# Editing an antibody Fv against a glutaredoxin domain-containing protein

The target was a glutaredoxin domain-containing protein from Protostomia.

Target sequence: MGGAKDFVDGLINNRKVVVFSKSQCSYCHKAKAVLEGQQIKPGAMEWVDIDGRPDCSEIQDYMKVLTGARSVPRVFINGKFFGGGDDTVAASKNGKLAQLLKEAQAV

Starting Fv, numbered sequentially along each chain: VH: EVKLVESGGGLVAPGGSLKLSCAASGFTFSYFRMSWVRQTPEKRLEWVAYINGIEGWTYYPDTVKGRFTISRDNAKNTLYLQMSSLKSEDTAIYYCIRENALSKYWGQGTTLTVSS VL: DVLMTQTPLSLPVSLGDQASISCRSSQTLQKYSVFIELEWYLQKPGQSPKLLIYRVSNRASGVPDRFSGSGSGTDFTLKISRVEAEDLGVYYCFQDGYSSRTFGGGTKLEIK

Structure prediction before any mutation:
């Protein structure tokens, strides 16, 4: 947990948008399509596929602590847990996602 | 053991400048967003700046924007706060903060006094 | 900015008493996160503030279970079920849900 915790804690503070994902996750693909449509600045988003990592289970354990669930996607904006795939899609439709990205200076 | 040690405080006249430092150890410094928080003599706490681990992404509230500059040197594990155009209301203890996702580590603080 | 209003400013107690501290925000603290980003800190004399509660009701590591947080909307409460000498100091609520992060004005918990 220590190494995975420091990796997650550090990463979410080092990019404007951070997404923890698995490569075959349909909700992750939906969230990615929505975020890619937002004209995010180069380097402002980090997309992390965790399913190939040796510490995948430890990252998911920490995601449960941090967000309440082990599930993917887990979307962070400016260091705060924003939501999963459904939350991201809903926020795109109502304009909240664009507003948050602008306030985070991710666009 | 996470350790944050602030320095550089002192007595400065209004309109003057001062640079604070925070020496960090016990963790990978470049991983973490770092902040400065100040506590006034009236015991009010105010968040005054933060900087991501990647230099150039900063935030300032309007009360200090344009007068304060947060910076970091990741090779030296050091956080800085450059303060200029100082006012009496900037008198405070300044704390260095490491931001975790669910918690914050606070240093012990360094005192700035702005007085004629 | 989000204004955080704490009451009371001073809370005199006897050891063993229950204590209750109120914090009210000028607007909802759940704008950008699925969580309400409301924290409680204790600053003991001569020390920096220490995190007690995050996200309204979650105790930080090492915080005794006599501390509890609750609230919703804009009204939040910190309770101490049985005050001990080590609990004396100044308590702050803090919102981290907006870019303009703000603290409450503080509540001094002190012996009668």
């Amino acid at each position: 947990m220590g190494g995975a915790k420091d990796f997650v804690d550090g990463l979410i503070n080092n990019r404007k948008v951070v997404v923890f994902s698995k490569s075959q996750c349909s909700y992750c693909h939906k969230a990615k399509a929505v975020l890619e449509g937002q004209q995010i600045k180069p380097g402002a988003m980090e997309w992390v596929d965790i399913d190939g990592r040796p510490d995948c289970s430890e990252i998911q354990d920490y995601m449960k602590v941090l967000t309440g669930a082990r599930s993917v996607p887990r979307v962070f904006i400016n260091g705060k847990f924003f939501g999963g795939g459904d939350d991201t899609v809903a926020a795109s439709k109502n304009g909240k996602l664009a507003q948050l990205l602008k306030e985070a200076q991710a666009v | 053991e996470v350790k944050l040690v602030e320095s550089g405080g002192g007595l400065v006249a209004p309109g003057g400048s001062l640079k604070l430092s925070c020496a960090a150890s016990g963790f990978t410094f470049s991983y973490f967003r770092m902040s400065w928080v100040r506590q006034t003599p009236e015991k009010r706490l105010e968040w005054v700046a933060y900087i991501n681990g990647i230099e150039g992404w900063t935030y300032y509230p309007d009360t200090v924007k344009g007068r304060f500059t947060i910076s970091r040197d990741n090779a030296k594990n050091t956080l800085y706060l450059q303060m200029s155009s100082l006012k009496s209301e900037d008198t405070a203890i300044y704390y260095c903060i490491r931001e975790n996702a669910l918690s914050k580590y606070w240093g012990q603080g360094t005192t700035l006094t702005v007085s004629s | 900015d989000v204004l955080m209003t704490q009451t009371p400013l001073s809370l005199p107690v006897s050891l063993g008493d229950q204590a209750s501290i109120s914090c009210r925000s000028s607007q909802t603290l759940q704008k950008y996160s699925v969580f309400i980003e409301l924290e409680w800190y204790l600053q003991k004399p001569g020390q920096s503030p220490k995190l007690l509660i995050y996200r309204v009701s979650n105790r930080a590591s090492g915080v005794p279970d006599r501390f509890s947080g609750s609230g919703s909307g804009t009204d939040f409460t910190l309770k101490i079920s049985r005050v001990e000498a080590e609990d004396l100091g100044v308590y702050y609520c803090f919102q981290d849900g907006y870019s303009s992060r703000t603290f409450g004005g503080g509540t001094k918990l002190e012996i009668k």

All structures and changes in binding described here were computed, not measured.

## Design 1: Heavy N100S, light V34G and light F35Y

Heavy N100S, light V34G and light F35Y left the binder no better or worse at holding the target, according to the prediction. Heavy S100 settled against target D9, and light Y35 added hydrogen bonds to the backbone of target T67 and G68. Light G34, however, lost valine's packing and backbone pairing with target F81. Gains and losses may have cancelled, and the starting sequence remained the parent, the best design so far.

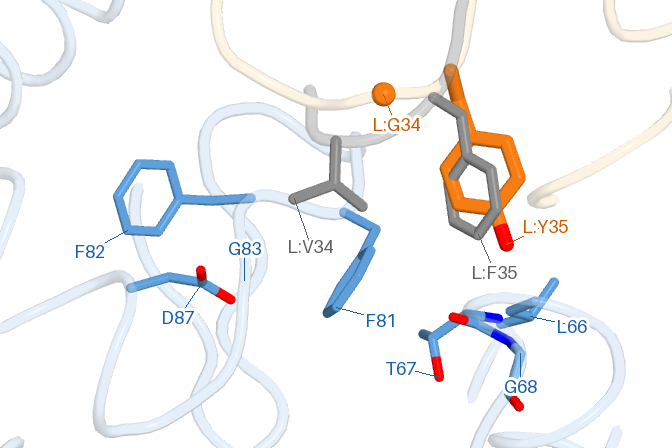
Light F35Y and V34G near target T67, G68 and F81, with old side chains gray, new ones orange and target residues blue. Only one of the repeated predictions is pictured each time, with dashes for its possible hydrogen bonds; the description keeps to bonds found in a majority of the models.

## Design 2: Heavy N100R

The heavy N100R variant was predicted to engage the target more strongly than the parent did. In CDR-H3, asparagine had only grazed target K5 and D9. The long, positive arginine formed salt bridges with target D6 and D9, which probably explained the gain. This design became the parent.

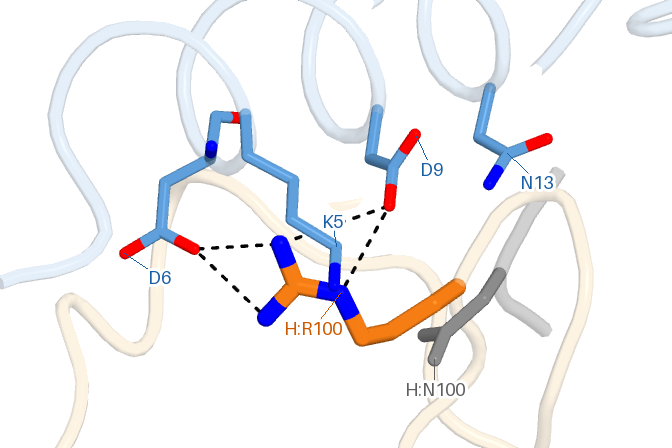
Heavy N100R beside target K5, D6, D9 and N13.

## Design 3: Heavy R33K, heavy R100Y and light Y32W

With heavy R33K, heavy R100Y and light Y32W, predicted binding worsened sharply. Heavy K33 lost arginine's hydrogen bond to the target N13 backbone, and heavy Y100 traded the salt bridges for packing on target K5. Light W32 touched target L100 and E103 but gave up tyrosine's contacts with target I77, N78, K80 and A104. Any of these could have contributed, and none was kept.

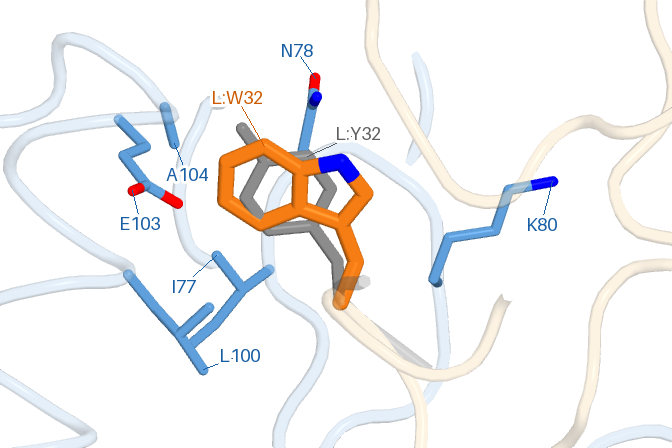
Light Y32W among target I77, N78, K80, L100, E103 and A104.

## Design 4: Heavy R33Y, light V34Y and light R55S

With heavy R33Y, light V34Y and light R55S included, the binder was expected to underperform the parent by a wide margin. The original residues had hydrogen-bonded to the backbone of target N13, F81 and L66, respectively. The variant could not be placed reliably on the target, so its contacts offered no explanation. It was discarded.

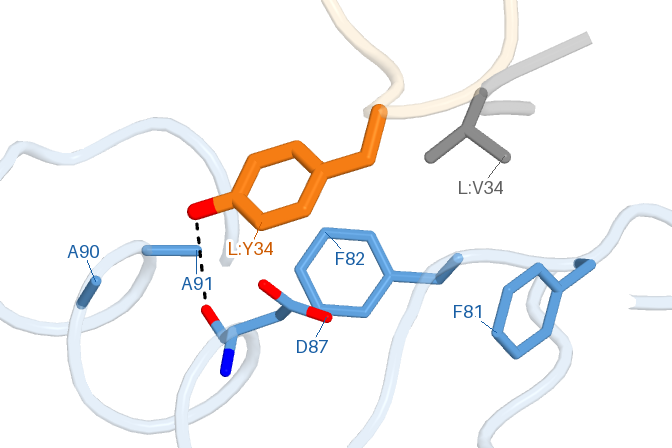
Light V34Y with target F81, F82 and D87.

## Design 5: Light E37H

Here light E37H kept predicted binding steady. Histidine still lay against target K80 but lacked glutamate's salt bridge, suggesting that this charge pair contributed little or was offset by new hydrogen bonds elsewhere. The parent was retained.

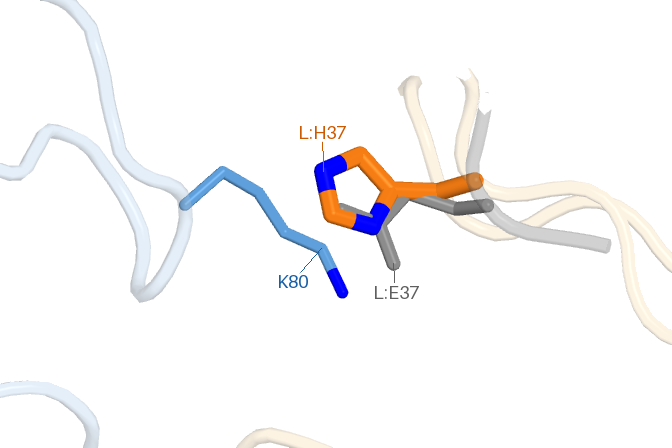
Light E37H beside target K80.

## Design 6: Heavy Y31V, E55D and E99D

Heavy Y31V, E55D and E99D made the binder much worse at holding the target in the prediction. Heavy V31 kept the backbone hydrogen bond to target N14 but packed on target G10 instead of D6. Both shortened acids remained marginal contacts. Elsewhere, heavy A101 lost its hydrogen bond to target D9, and light E37 its salt bridge. No single edit could be blamed, and all were dropped.

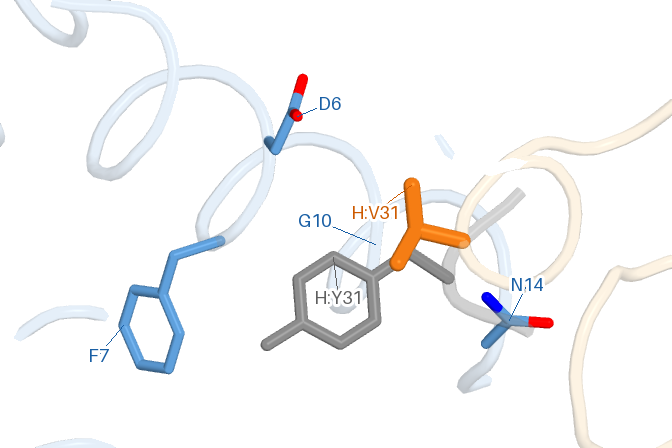
Heavy Y31V near target D6, G10 and N14.

## Design 7: Heavy L102Q

The heavy L102Q variant engaged the target less strongly than the parent did in the model. Both side chains rested on target L66, but a polar amide was presumably a poorer partner for that hydrophobic residue. Leucine stayed.

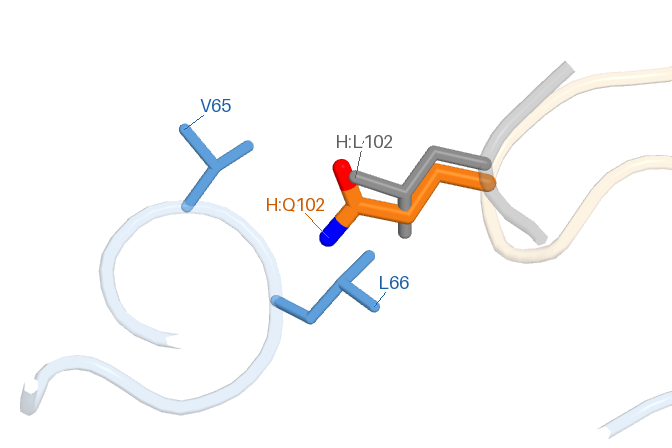
Heavy L102Q beside target V65 and L66.

## Design 8: Heavy I54F

With heavy I54F, predicted binding held. Isoleucine in CDR-H2 had scarcely reached target N14, whereas phenylalanine packed against target N14 and R15 and made a backbone hydrogen bond to the former. Covering this polar patch apparently earned little, and the parent was unchanged.

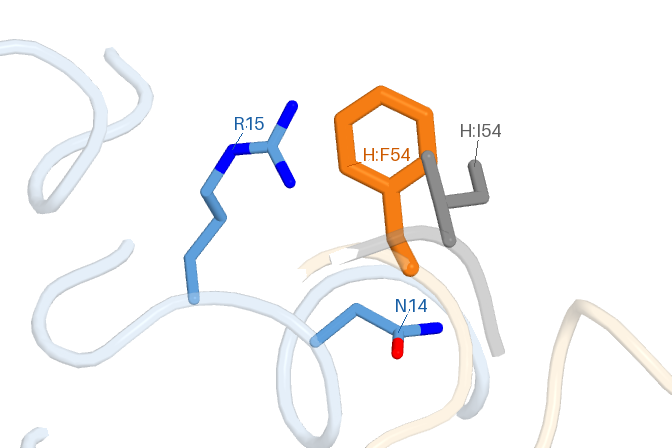
Heavy I54F beside target N14 and R15.

## Design 9: Heavy R100S

Carrying heavy R100S, the binder was expected to underperform the parent. Serine touched target D9 and made a backbone hydrogen bond to target N13, but these evidently did not replace the salt bridges to target D6 and D9. Arginine was retained.

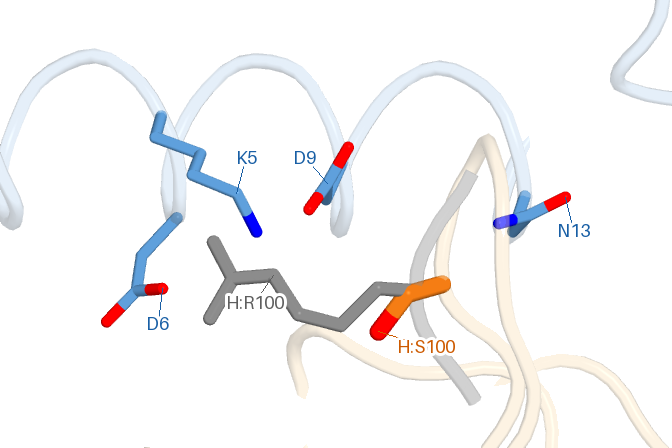
Heavy R100S near target D6, D9 and N13.

## Design 10: Light R55W

Here light R55W lowered predicted binding. Arginine in CDR-L2 had donated a hydrogen bond to the target L66 backbone, while tryptophan only leaned against that residue. The polar bond seemed worth more than the packing, and the edit was dropped.

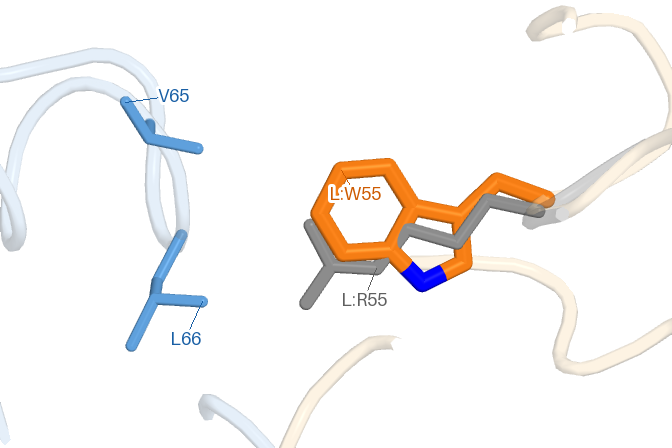
Light R55W beside target V65 and L66.

## Design 11: Heavy Y31R

Heavy Y31R, according to the prediction, made the binder better at holding the target. In CDR-H1, arginine kept the backbone hydrogen bond to target N14 and lost tyrosine's packing on target D6. No new contact explained the gain, although longer-range attraction to the acidic target helix was plausible. This design became the parent.

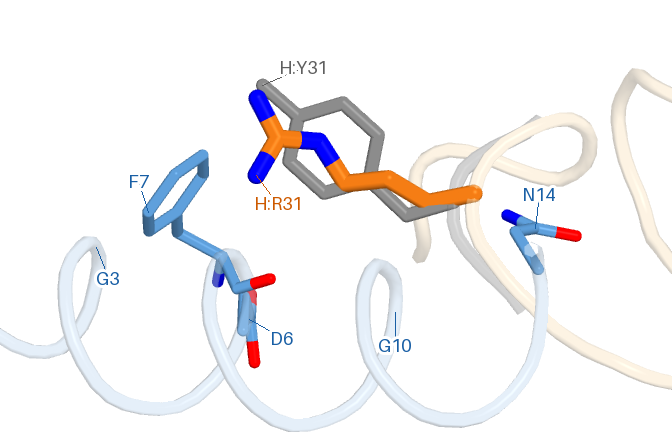
Heavy Y31R near target D6, G10 and N14.

## Design 12: Light E37Y

The light E37Y variant was predicted to engage the target about as strongly as the parent did. Like glutamate, tyrosine packed on target K80. It added a hydrogen bond to the target F81 backbone, but light V34 lost its own bond to that residue, perhaps an even exchange. Glutamate stayed.

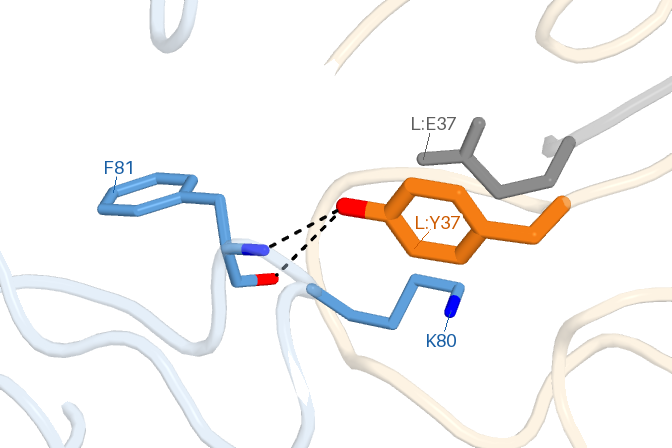
Light E37Y beside target K80 and F81.

## Design 13: Heavy N52Y, heavy R100N and light S99N

With heavy N52Y, heavy R100N and light S99N, predicted binding improved. Heavy Y52 gave up a hydrogen bond to the target N13 backbone but spread its ring across target N14, R15 and K16. Light N99 reached further than serine, hydrogen-bonding to target N78 and the E103 backbone. Heavy N100 surrendered the salt bridges, kept its packing on target D9 and made a backbone hydrogen bond to target N13.

The new contacts apparently outweighed the losses, though no edit could be credited alone. All three passed into the new parent.

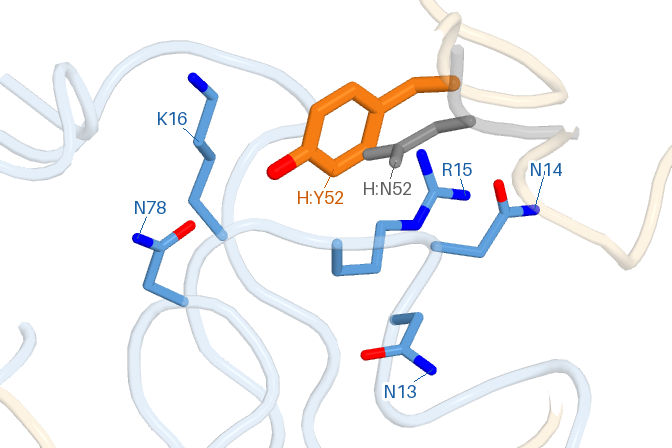
Heavy N52Y near target N13, N14, R15 and K16.

## Design 14: Light D96W

With light D96W included, the binder was expected to fall far short of the parent. Tryptophan in CDR-L3 kept the backbone hydrogen bond to target K80 and packed on target G79 and K80, but lost the salt bridge. Contacts also shifted in the heavy chain, suggesting that the bulky ring disturbed the wider fit. The edit was rejected.

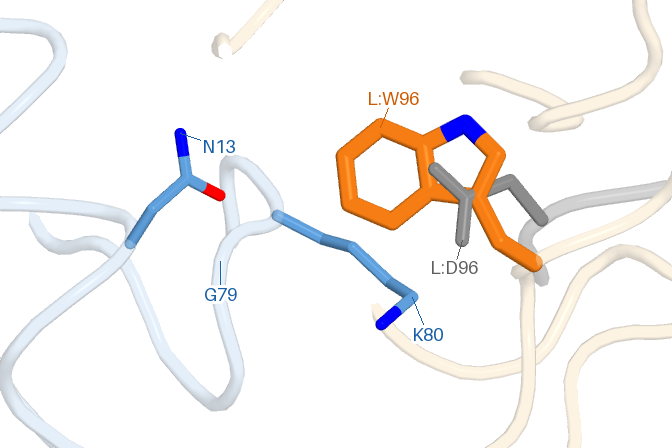
Light D96W beside target G79 and K80.

## Design 15: Heavy E55D

Here heavy E55D reduced predicted binding. The shorter acid left target G43 and formed a salt bridge with target R15, while heavy R33 lost its backbone hydrogen bond to target N14. The new charge pair seemingly did not repay the rearrangement, so glutamate stayed.

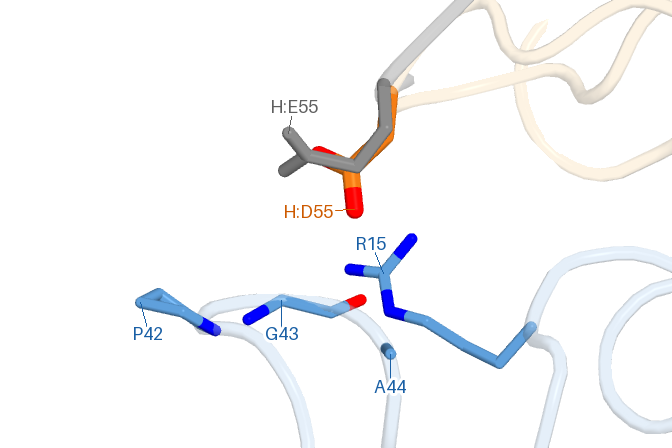
Heavy E55D near target R15 and G43.

## Design 16: Light D96N

Light D96N left the binder no better or worse at holding the target in the prediction. Asparagine preserved the backbone hydrogen bond to target K80, although the salt bridges from both light D96 and E37 disappeared. This suggested that tryptophan had suffered from its bulk more than its lack of charge. The parent was retained.

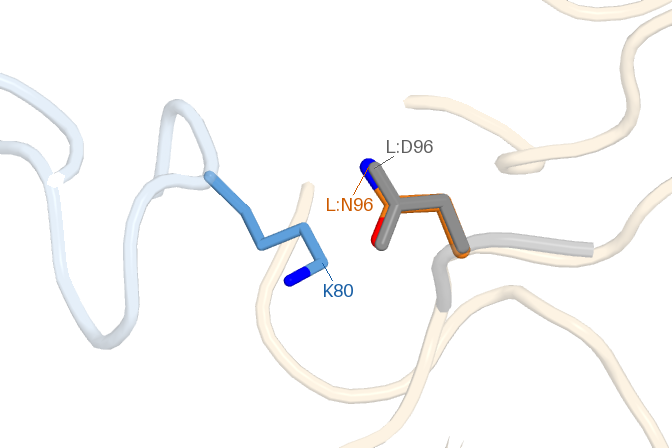
Light D96N beside target K80.

## What the predictions favored

Design 13 was the best overall, with a confidently modelled interface and much stronger predicted binding than the start. It carried heavy Y31R, heavy N52Y and light S99N, with heavy position 100 back at asparagine.

Final sequence: VH: EVKLVESGGGLVAPGGSLKLSCAASGFTFSRFRMSWVRQTPEKRLEWVAYIYGIEGWTYYPDTVKGRFTISRDNAKNTLYLQMSSLKSEDTAIYYCIRENALSKYWGQGTTLTVSS VL: DVLMTQTPLSLPVSLGDQASISCRSSQTLQKYSVFIELEWYLQKPGQSPKLLIYRVSNRASGVPDRFSGSGSGTDFTLKISRVEAEDLGVYYCFQDGYNSRTFGGGTKLEIK

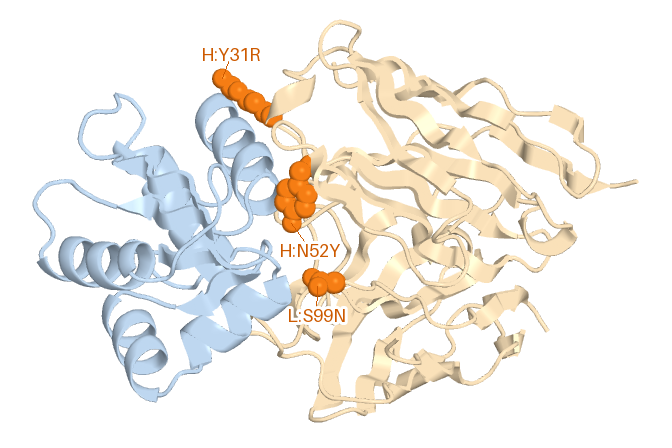
The final complex, with the target pale blue, the binder pale orange and side chains that differ from the start shown as orange spheres.

Around target D6 to K16, the predictions favored arginine at heavy 31 and backbone hydrogen bonds from heavy S30, R31, R33 and G53 to target N14. Heavy 100 did better with arginine than with asparagine or serine in single edits, yet asparagine served in the best combination, alongside heavy Y52 and light N99.

Target L66 was best met by hydrophobic leucine at heavy 102 and hydrogen-bonding arginine at light 55. Light Y32, V34 and F35 supplied the packing around target I77 to F81 and L100 to A104, though none was tested alone. Near target K80, fit appeared to matter more than charge: light 37 accepted histidine or tyrosine, and light 96 a compact acid or amide.

The predictions argued against a bulky ring at light 96, tryptophan at light 55, glutamine at heavy 102 and a shortened acid at heavy 55.